Predicted effects of residue swaps in a minibinder against a DUF4258 domain-containing protein

The target, a DUF4258 domain-containing protein from Methylobacteriaceae, has the sequence: MPAVALALVAAPPADPSPPPDCVSHDRSGGYRAHVTLHALRRFADRVMGLEPVLEGLSDREAVEAVTGLGYDVPGIRAWLAYYGYPGPRYGARGVVVGRVGLVLQGPRVVTVVMRGA

The starting design, an 88-residue minibinder, has the sequence: SALEAFLALDRKFSEHIDEIQRRFGEAGLEVAIYLTASPLVLVHPADPRVDVPPFMEVGGKVYAKLSKEINLETHSSPEAMVEAGKRR

In silico complex, binder last:
Amino acid sequence: MPAVALALVAAPPADPSPPPDCVSHDRSGGYRAHVTLHALRRFADRVMGLEPVLEGLSDREAVEAVTGLGYDVPGIRAWLAYYGYPGPRYGARGVVVGRVGLVLQGPRVVTVVMRGA
Amino acid sequence: SALEAFLALDRKFSEHIDEIQRRFGEAGLEVAIYLTASPLVLVHPADPRVDVPPFMEVGGKVYAKLSKEINLETHSSPEAMVEAGKRR
Repeated sequence: MPAVALALVAAPPADPSPPPDCVSHDRSGGYRAHVTLHALRRFADRVMGLEPVLEGLSDREAVEAVTGLGYDVPGIRAWLAYYGYPGPRYGARGVVVGRVGLVLQGPRVVTVVMRGA
Repeated sequence: SALEAFLALDRKFSEHIDEIQRRFGEAGLEVAIYLTASPLVLVHPADPRVDVPPFMEVGGKVYAKLSKEINLETHSSPEAMVEAGKRR
């Protein structure tokens, strides 16, 4: 339980790939998606497994709670913004990384789902 | 809605997505896969620090060569595939 929660602090990987500096590792062409509060909340719910903890909270309250629990919300936002880049760059409707699905609408990550659920 | 559009594309390309992930997973690579309104899929390692050649997008499919042992994708023609490989 605690080890699983700790493994999810900075997104699914133990050290989520933060947006790389734009010079050496950034494959997005400088594009970043806008990450909604709802997408952040659903990432915490579904990817980090925090749905039981966040049940009944508004999206804003949920994100504040995730922050208050010590999770790296800025890192989660950066991860979603980076991998959501095909939205603003290519008009993509979604991005799949592992079982994580980023639901895109224009330049925004509007929600997060788990594939195969 | 945006969710419905995502789910329709996910269903449409489910077997292709699973096959891409299976092949790259056997090589120890997690990939990012784009879903577009056209039959377009872009494949590259999820970790942007992994040195992978650029992908090419042709004929409604995304084609990539990750290594000589993991050729998951093809190009619009054999000549295009060979030429892309030379740029690596």

The site combines a strand edge with a neighboring helical surface. Binder I33 and L35, in strand 1, form backbone hydrogen bonds with target R93, G94 and V96, while binder Y34 rests against target Y85, P86 and Y90. Binder helix 1 lies across the target's strands, setting F6 against target V103 and V113 and pairing D10 and D18 with target R115.

Every structure and outcome here is computed, and none rests on a measurement. Each mutant is compared with the current lead, initially the starting design, and all swaps are in the binder.

The mutant carrying L9Q and Q21M, both in helix 1, shows a large predicted loss of affinity. In the current lead, L9 lies against target R93 and Q21 hydrogen-bonds to the backbone of target G98, a bond methionine cannot replace. The mutant cannot be placed reliably on the target, and neither swap can be singled out.

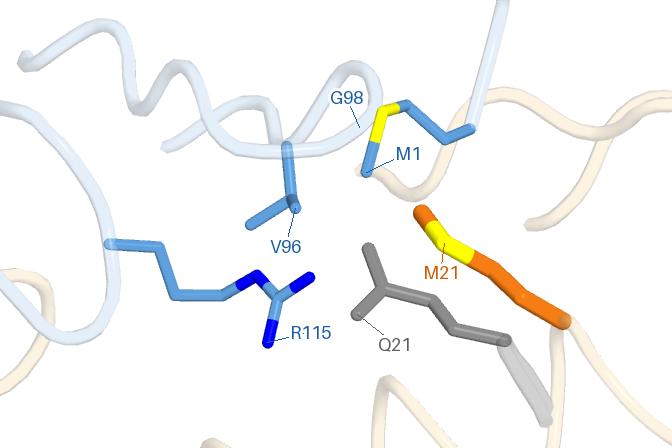
Q21M is shown near target M1, V96, G98 and R115, with the old side chain gray, the new one orange and target residues blue. In every panel, a dashed line is a polar contact in that particular model; the description keeps to bonds found in a majority of the models.

Combining D10E, S38D, A64E and H75F is expected to enhance affinity, and this mutant becomes the current lead. In helix 1, E10 keeps the salt bridge to target R115, and binder S14 gains a hydrogen bond to the same arginine. The other three positions make no lasting target contact before or after. The longer acid may position the arginine better, although its effect is not isolated.

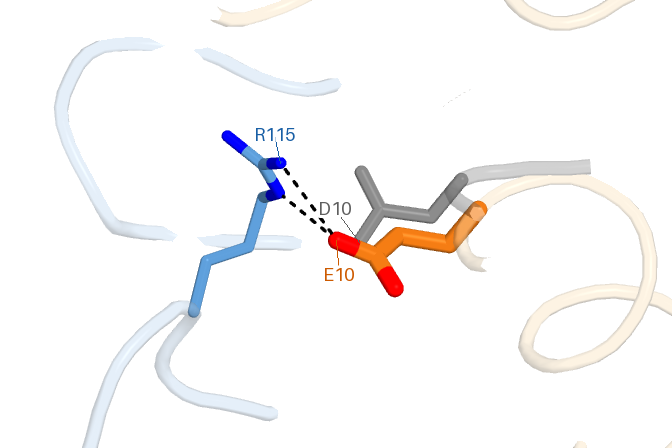
D10E is shown with target R115.

With L3R and R49K, the design is expected to be a weaker binder. L3, in helix 1, only grazes target V103, T111 and V113, whereas R3 comes close to target R46, and binder F6 loses contact with target L102. Loop position 49 stays unengaged, so repulsion between the arginines is a plausible cause.

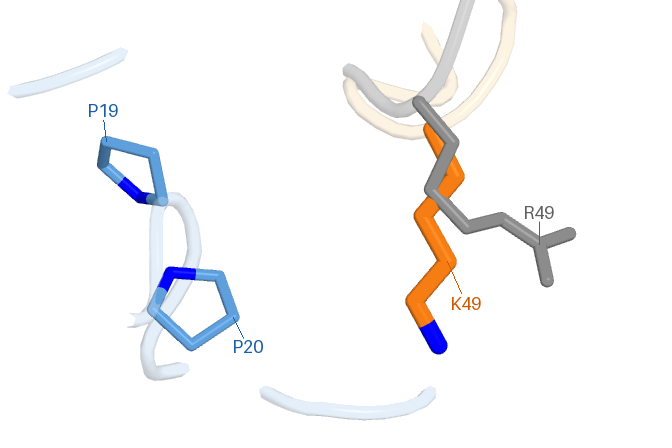
R49K is shown near target P19 and P20.

The swaps Y34W and D51Y leave predicted affinity about the same and are not kept. Tryptophan preserves contact with target Y85, P86, Y90 and V95 but lacks the hydrogen bond to Y85. Loop position 51 gives up faint contacts with target H25 and R27, and the binder moves. That hydrogen bond appears dispensable here.

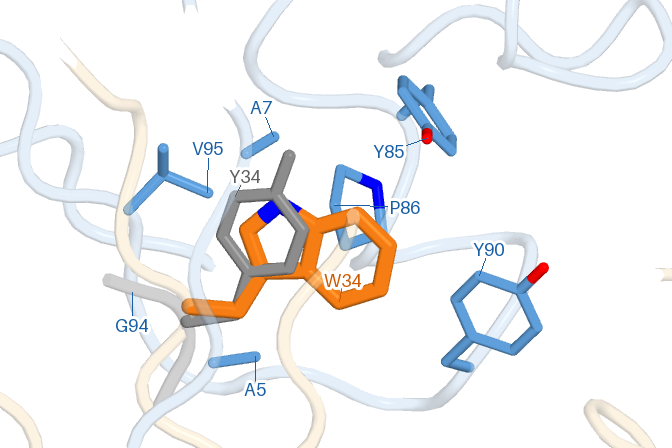
Y34W is shown among target residues including Y85, P86, Y90 and V95.

Pairing I17S with A37G is expected to reduce affinity sharply. I17, in helix 1, rests against target V96 and R115, while serine only skims R115, and binder S14 loses its bond to that arginine. Loop position 37 loses marginal contacts with target G91 and R93 as the binder resettles. Lost nonpolar bulk at position 17 is a likely cause, though a looser loop could contribute.

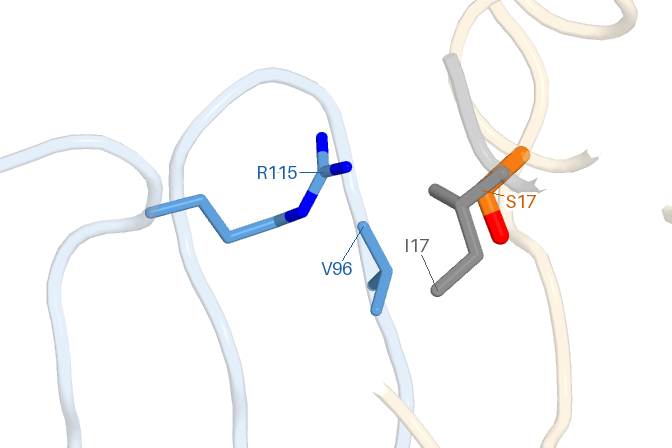
I17S is shown with target V96 and R115.

A2T, S14D, E30Q and L35D together bring a large predicted loss, and no dependable binding arrangement emerges. In the current lead, A2 meets target Q105, S14 bonds to target R115, and E30 is peripheral. L35 pairs with the backbone of target R93 and G94. Aspartate is charged and forms strands poorly, so it may disrupt that pairing, but the four effects cannot be separated.

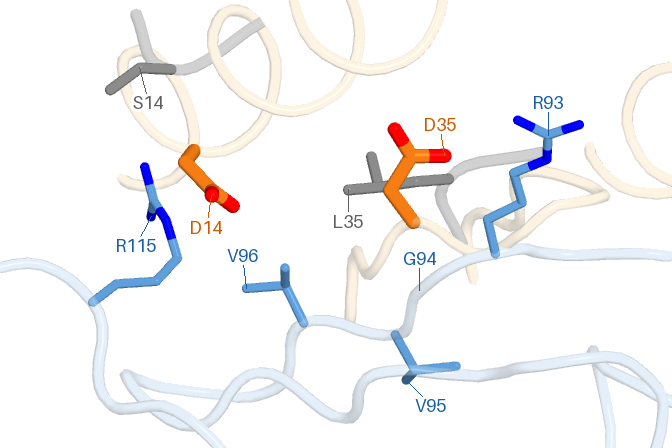
L35D and S14D are laid onto the earlier design's pose beside target R93, G94, V95, V96 and R115.

On its own, Q21L is expected to make a much weaker binder. Leucine cannot form glutamine's hydrogen bond to the backbone of target G98 and only brushes target V96, G98 and R115. Binder S14 and L42 also lose their links to target R115 and Y90, respectively. The amide probably anchors this end of helix 1, which would also fit the loss in the mutant carrying Q21M.

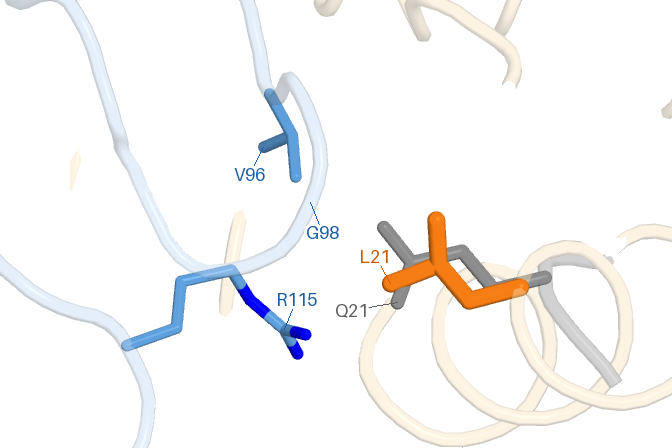
Q21L is shown with target V96, G98 and R115.

The mutant with Y34I and P45W has essentially unchanged predicted affinity, so the current lead stands. Of tyrosine's partners, isoleucine retains only target P86, and position 45 in strand 2 loses a backbone hydrogen bond to target R27. The binder repositions, and new contacts, including a salt bridge from binder D51 to target R27, may compensate.

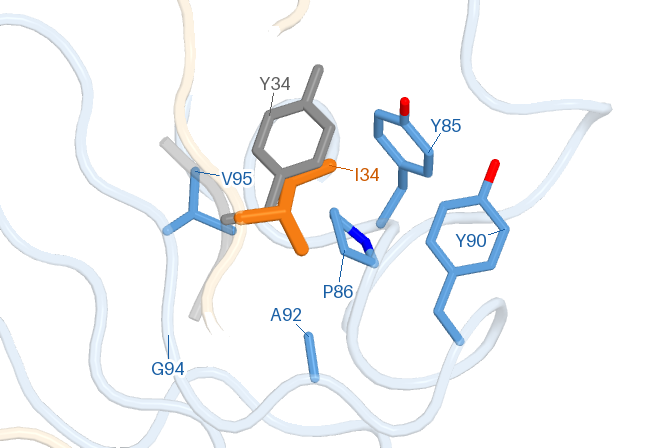
Y34I is shown near target Y85, P86, Y90 and V95, with the old binder laid onto the new pose.

The single swap P39G gives a large predicted gain and is carried forward into the current lead. Neither residue at this strand 2 position holds a contact with the target. The binder sits differently, however: its Y34 trades a hydrogen bond to target Y85 for one to the backbone of target Y83, and settles against target Y83 and A92. Replacing rigid proline with glycine may free the backbone to reach this fit.

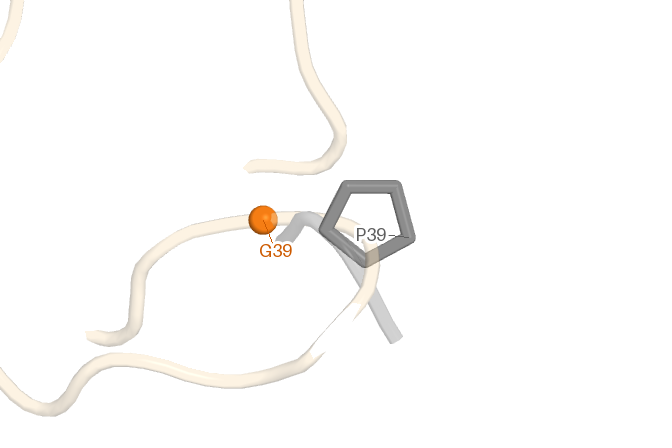
P39G is shown with no target residue close enough to draw.

D18I is expected to reduce affinity. D18, in helix 1, forms a salt bridge with target R115, whereas isoleucine finds no stable partner. The binder also moves, separating its E73 and F75 from target Y90 and its P78 from target Y82. Binder E10 alone seems insufficient to make up for the lost charge pair.

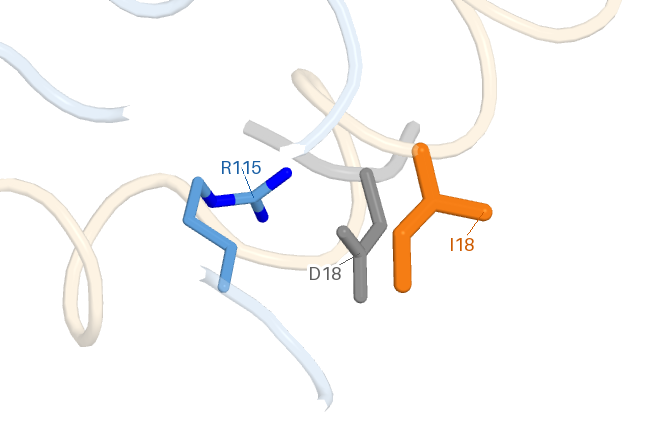
D18I is shown with target R115.

The P78A mutant is expected to be a weaker binder. P78, in helix 3, nestles against target Y82, Y85 and P86, and alanine keeps none of these contacts. Neighboring binder E79 loses its hydrogen bond to target Y85 as the complex rearranges. Proline rings sit well against aromatic faces, which probably suits this tyrosine-rich patch.

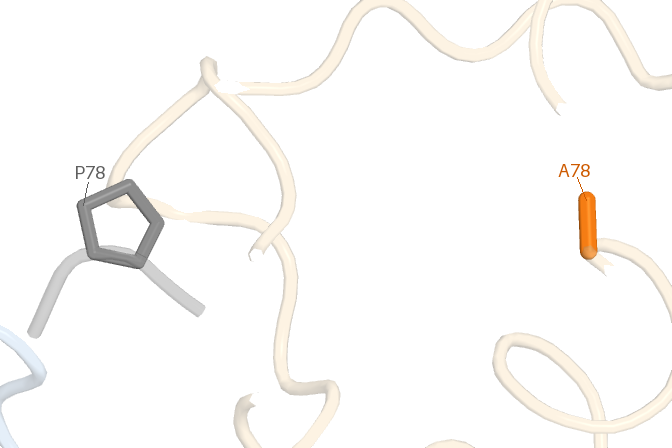
P78A is shown with the old binder laid onto the new pose and no target residue near enough to draw.

V31P makes little difference to predicted affinity and is not adopted. Both residues, in strand 1, make only glancing contact with target V96 and V97. Binder E30 gains a hydrogen bond to the backbone of target G98 while binder R88 loses one to that of target Y90, changes that may cancel.

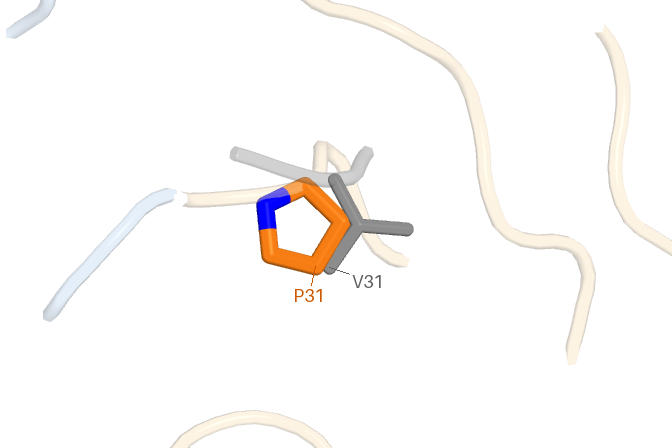
V31P is shown with no target residue within drawing range.

For V82A with K86E, both in helix 3, the result is a predicted loss. V82 lies against target Y85 and P86, and K86 against target R89; neither replacement stays in contact as the binder moves. Glutamate might seem a natural partner for arginine, yet no salt bridge forms. Lost packing at either position could be responsible.

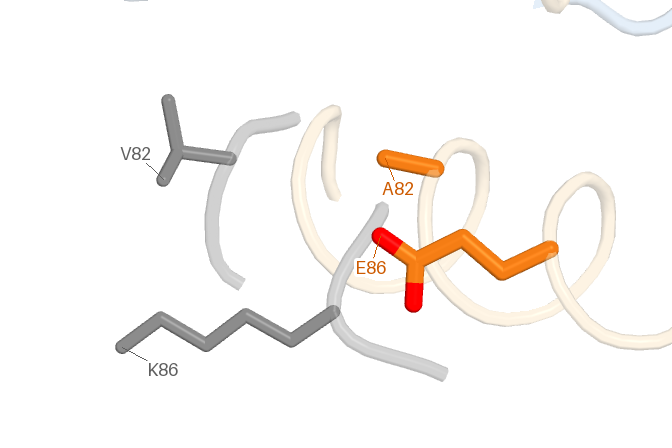
V82A and K86E are shown with the old binder laid onto the new pose and no target residue near enough to draw.

Y34H is expected to reduce affinity. Tyrosine bonds to the backbone of target Y83 and fits among target Y83, P86, G87, A92 and V95. Histidine keeps target P86 and V95, but meets Y85 and bonds to Y90 in an altered binding position. The shorter side chain probably cannot reach the backbone site that the hydroxyl uses.

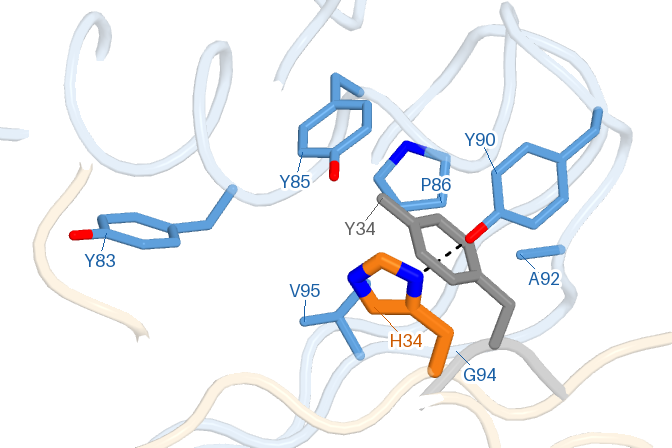
Y34H is shown among target residues including Y83, Y85, P86, Y90 and V95.

The combination of I33R, L35V, E79L and M81I is expected to be a far weaker binder. In the current lead, I33 and L35 pair with the target strand, E79 bonds to target Y85, and M81 covers target P86 and Y90. The mutant's placement is too uncertain to interpret. Disturbing strand 1 and helix 3 together may explain the loss.

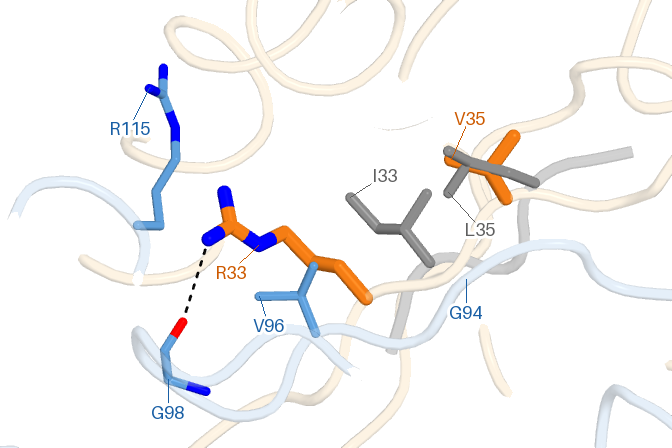
I33R and L35V are shown with target G94, V96, G98 and R115.

L3F, E79I, V82A and R88W produce a predicted loss. F3 reaches target V113, but positions 79 and 82 disengage from the patch around target Y85, and position 88 leaves target Y90 for V9 and A10. The displaced binder also picks up target M1 and V4. These contacts near the target's N-terminus apparently do not repay those lost on its helical surface.

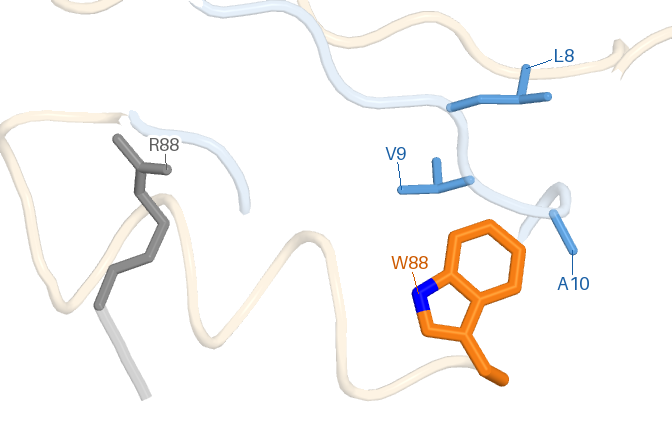
R88W is shown with target L8, V9 and A10, the old binder being laid onto the new pose.

With Y34V, the design is expected to be a weaker binder. Valine touches only target P86 and cannot bond to the backbone of target Y83. Binder V41, E73 and F75 also leave target Y90 as the binder reorients. Since the earlier mutant with isoleucine here is neutral, tyrosine may matter more after P39G, although that mutant also carries P45W.

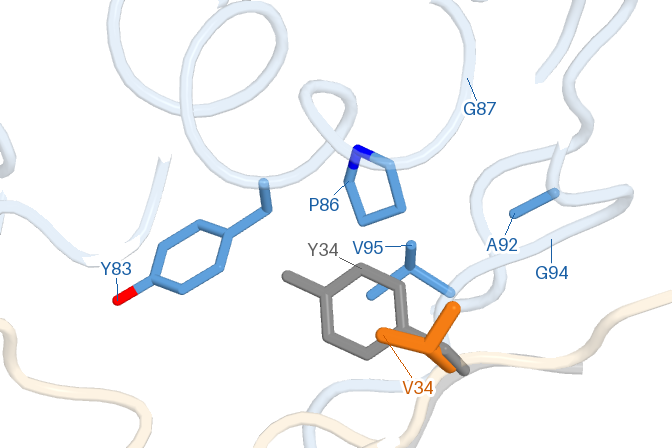
Y34V is shown among target Y83, P86, G87, A92, G94 and V95.

Together, L9V and E73L are expected to enhance affinity, and both enter the current lead. V9, in helix 1, keeps leucine's contact with target R93, while position 73 in strand 3 loses its hydrogen bond and packing with target Y90. Elsewhere, binder I17, L42 and H44 gain contact with target V96, Y90 and Y83, respectively, as other contacts lapse. These exchanges do not clearly explain the gain or assign it to either swap.

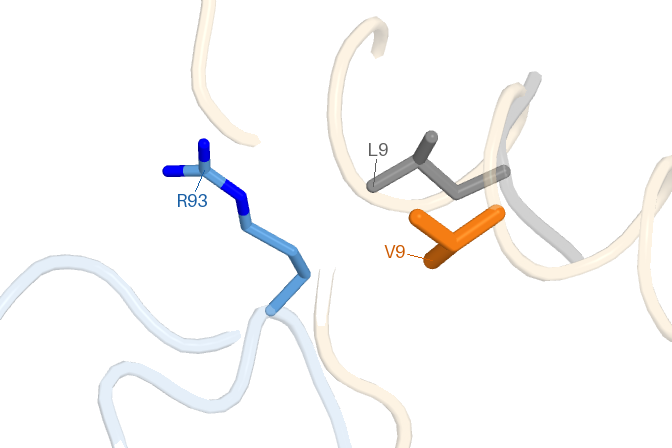
L9V is shown with target R93.

A2S, E30D, I33V and L40F give a large predicted loss. Position 2 loosens its hold on target Q105, position 40 loses a faint contact with target Y90, and position 30 remains unengaged. V33 keeps the backbone bond to target V96. The binder moves, parting its Y34, T36 and H44 from target G87, A92 and Y83, respectively, but no single change clearly accounts for so large an effect.

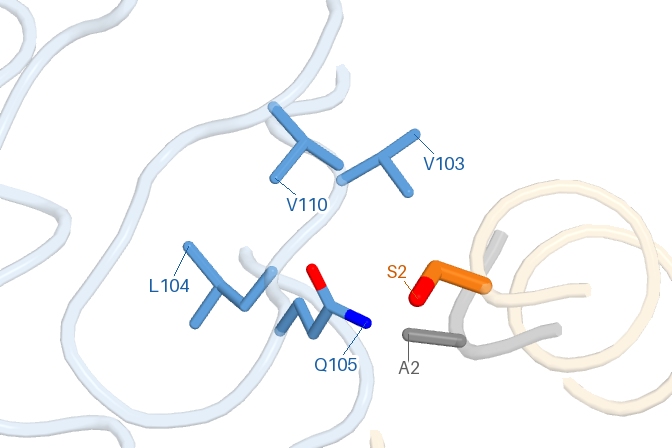
A2S is shown near target V103, L104, Q105 and V110, with the old binder laid onto the new pose.

The best design overall carries L9V, D10E, S38D, P39G, A64E, E73L and H75F, and is expected to be a much stronger binder than the start. Its interface is modelled with confidence, and its sequence is: SALEAFLAVERKFSEHIDEIQRRFGEAGLEVAIYLTADGLVLVHPADPRVDVPPFMEVGGKVYEKLSKEINLLTFSSPEAMVEAGKRR

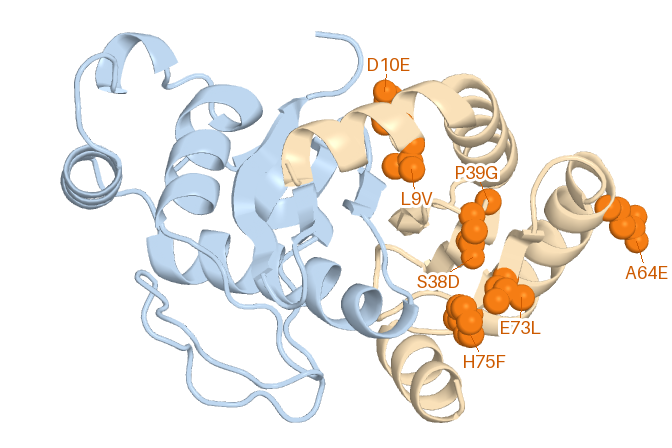
The whole final complex is shown with the target pale blue, the binder pale orange and side chains that differ from the start as orange spheres.

The predictions favor a binder that pairs with the target's strand edge through positions 33 and 35 and covers the surfaces on either side. Those bonds come from the backbone, so strand-forming residues such as I33 and L35 are the cautious choice, although neither is tested alone. Along helix 1, the favored pattern surrounds target R115 with acids at 10 and 18, a hydrogen-bonding serine at 14 and nonpolar bulk at 17. Binder F6 covers target V103 and V113, and binder Q21 supplies an amide for the backbone of target G98.

On the target's helical surface, the predictions favor binder Y34 reaching the backbone of target Y83, with glycine at binder position 39 apparently allowing that fit. Binder P78, M81 and V82 provide nonpolar surfaces for target Y82, Y85, P86 and Y90. The clearest swaps to avoid are nonpolar replacements at binder positions 18 and 21, alanine at 78, and smaller side chains at 34 once G39 is present. Combined mutants argue more tentatively against arginine at 3, aspartate at 35 and trimming the side chains at 17 or 82.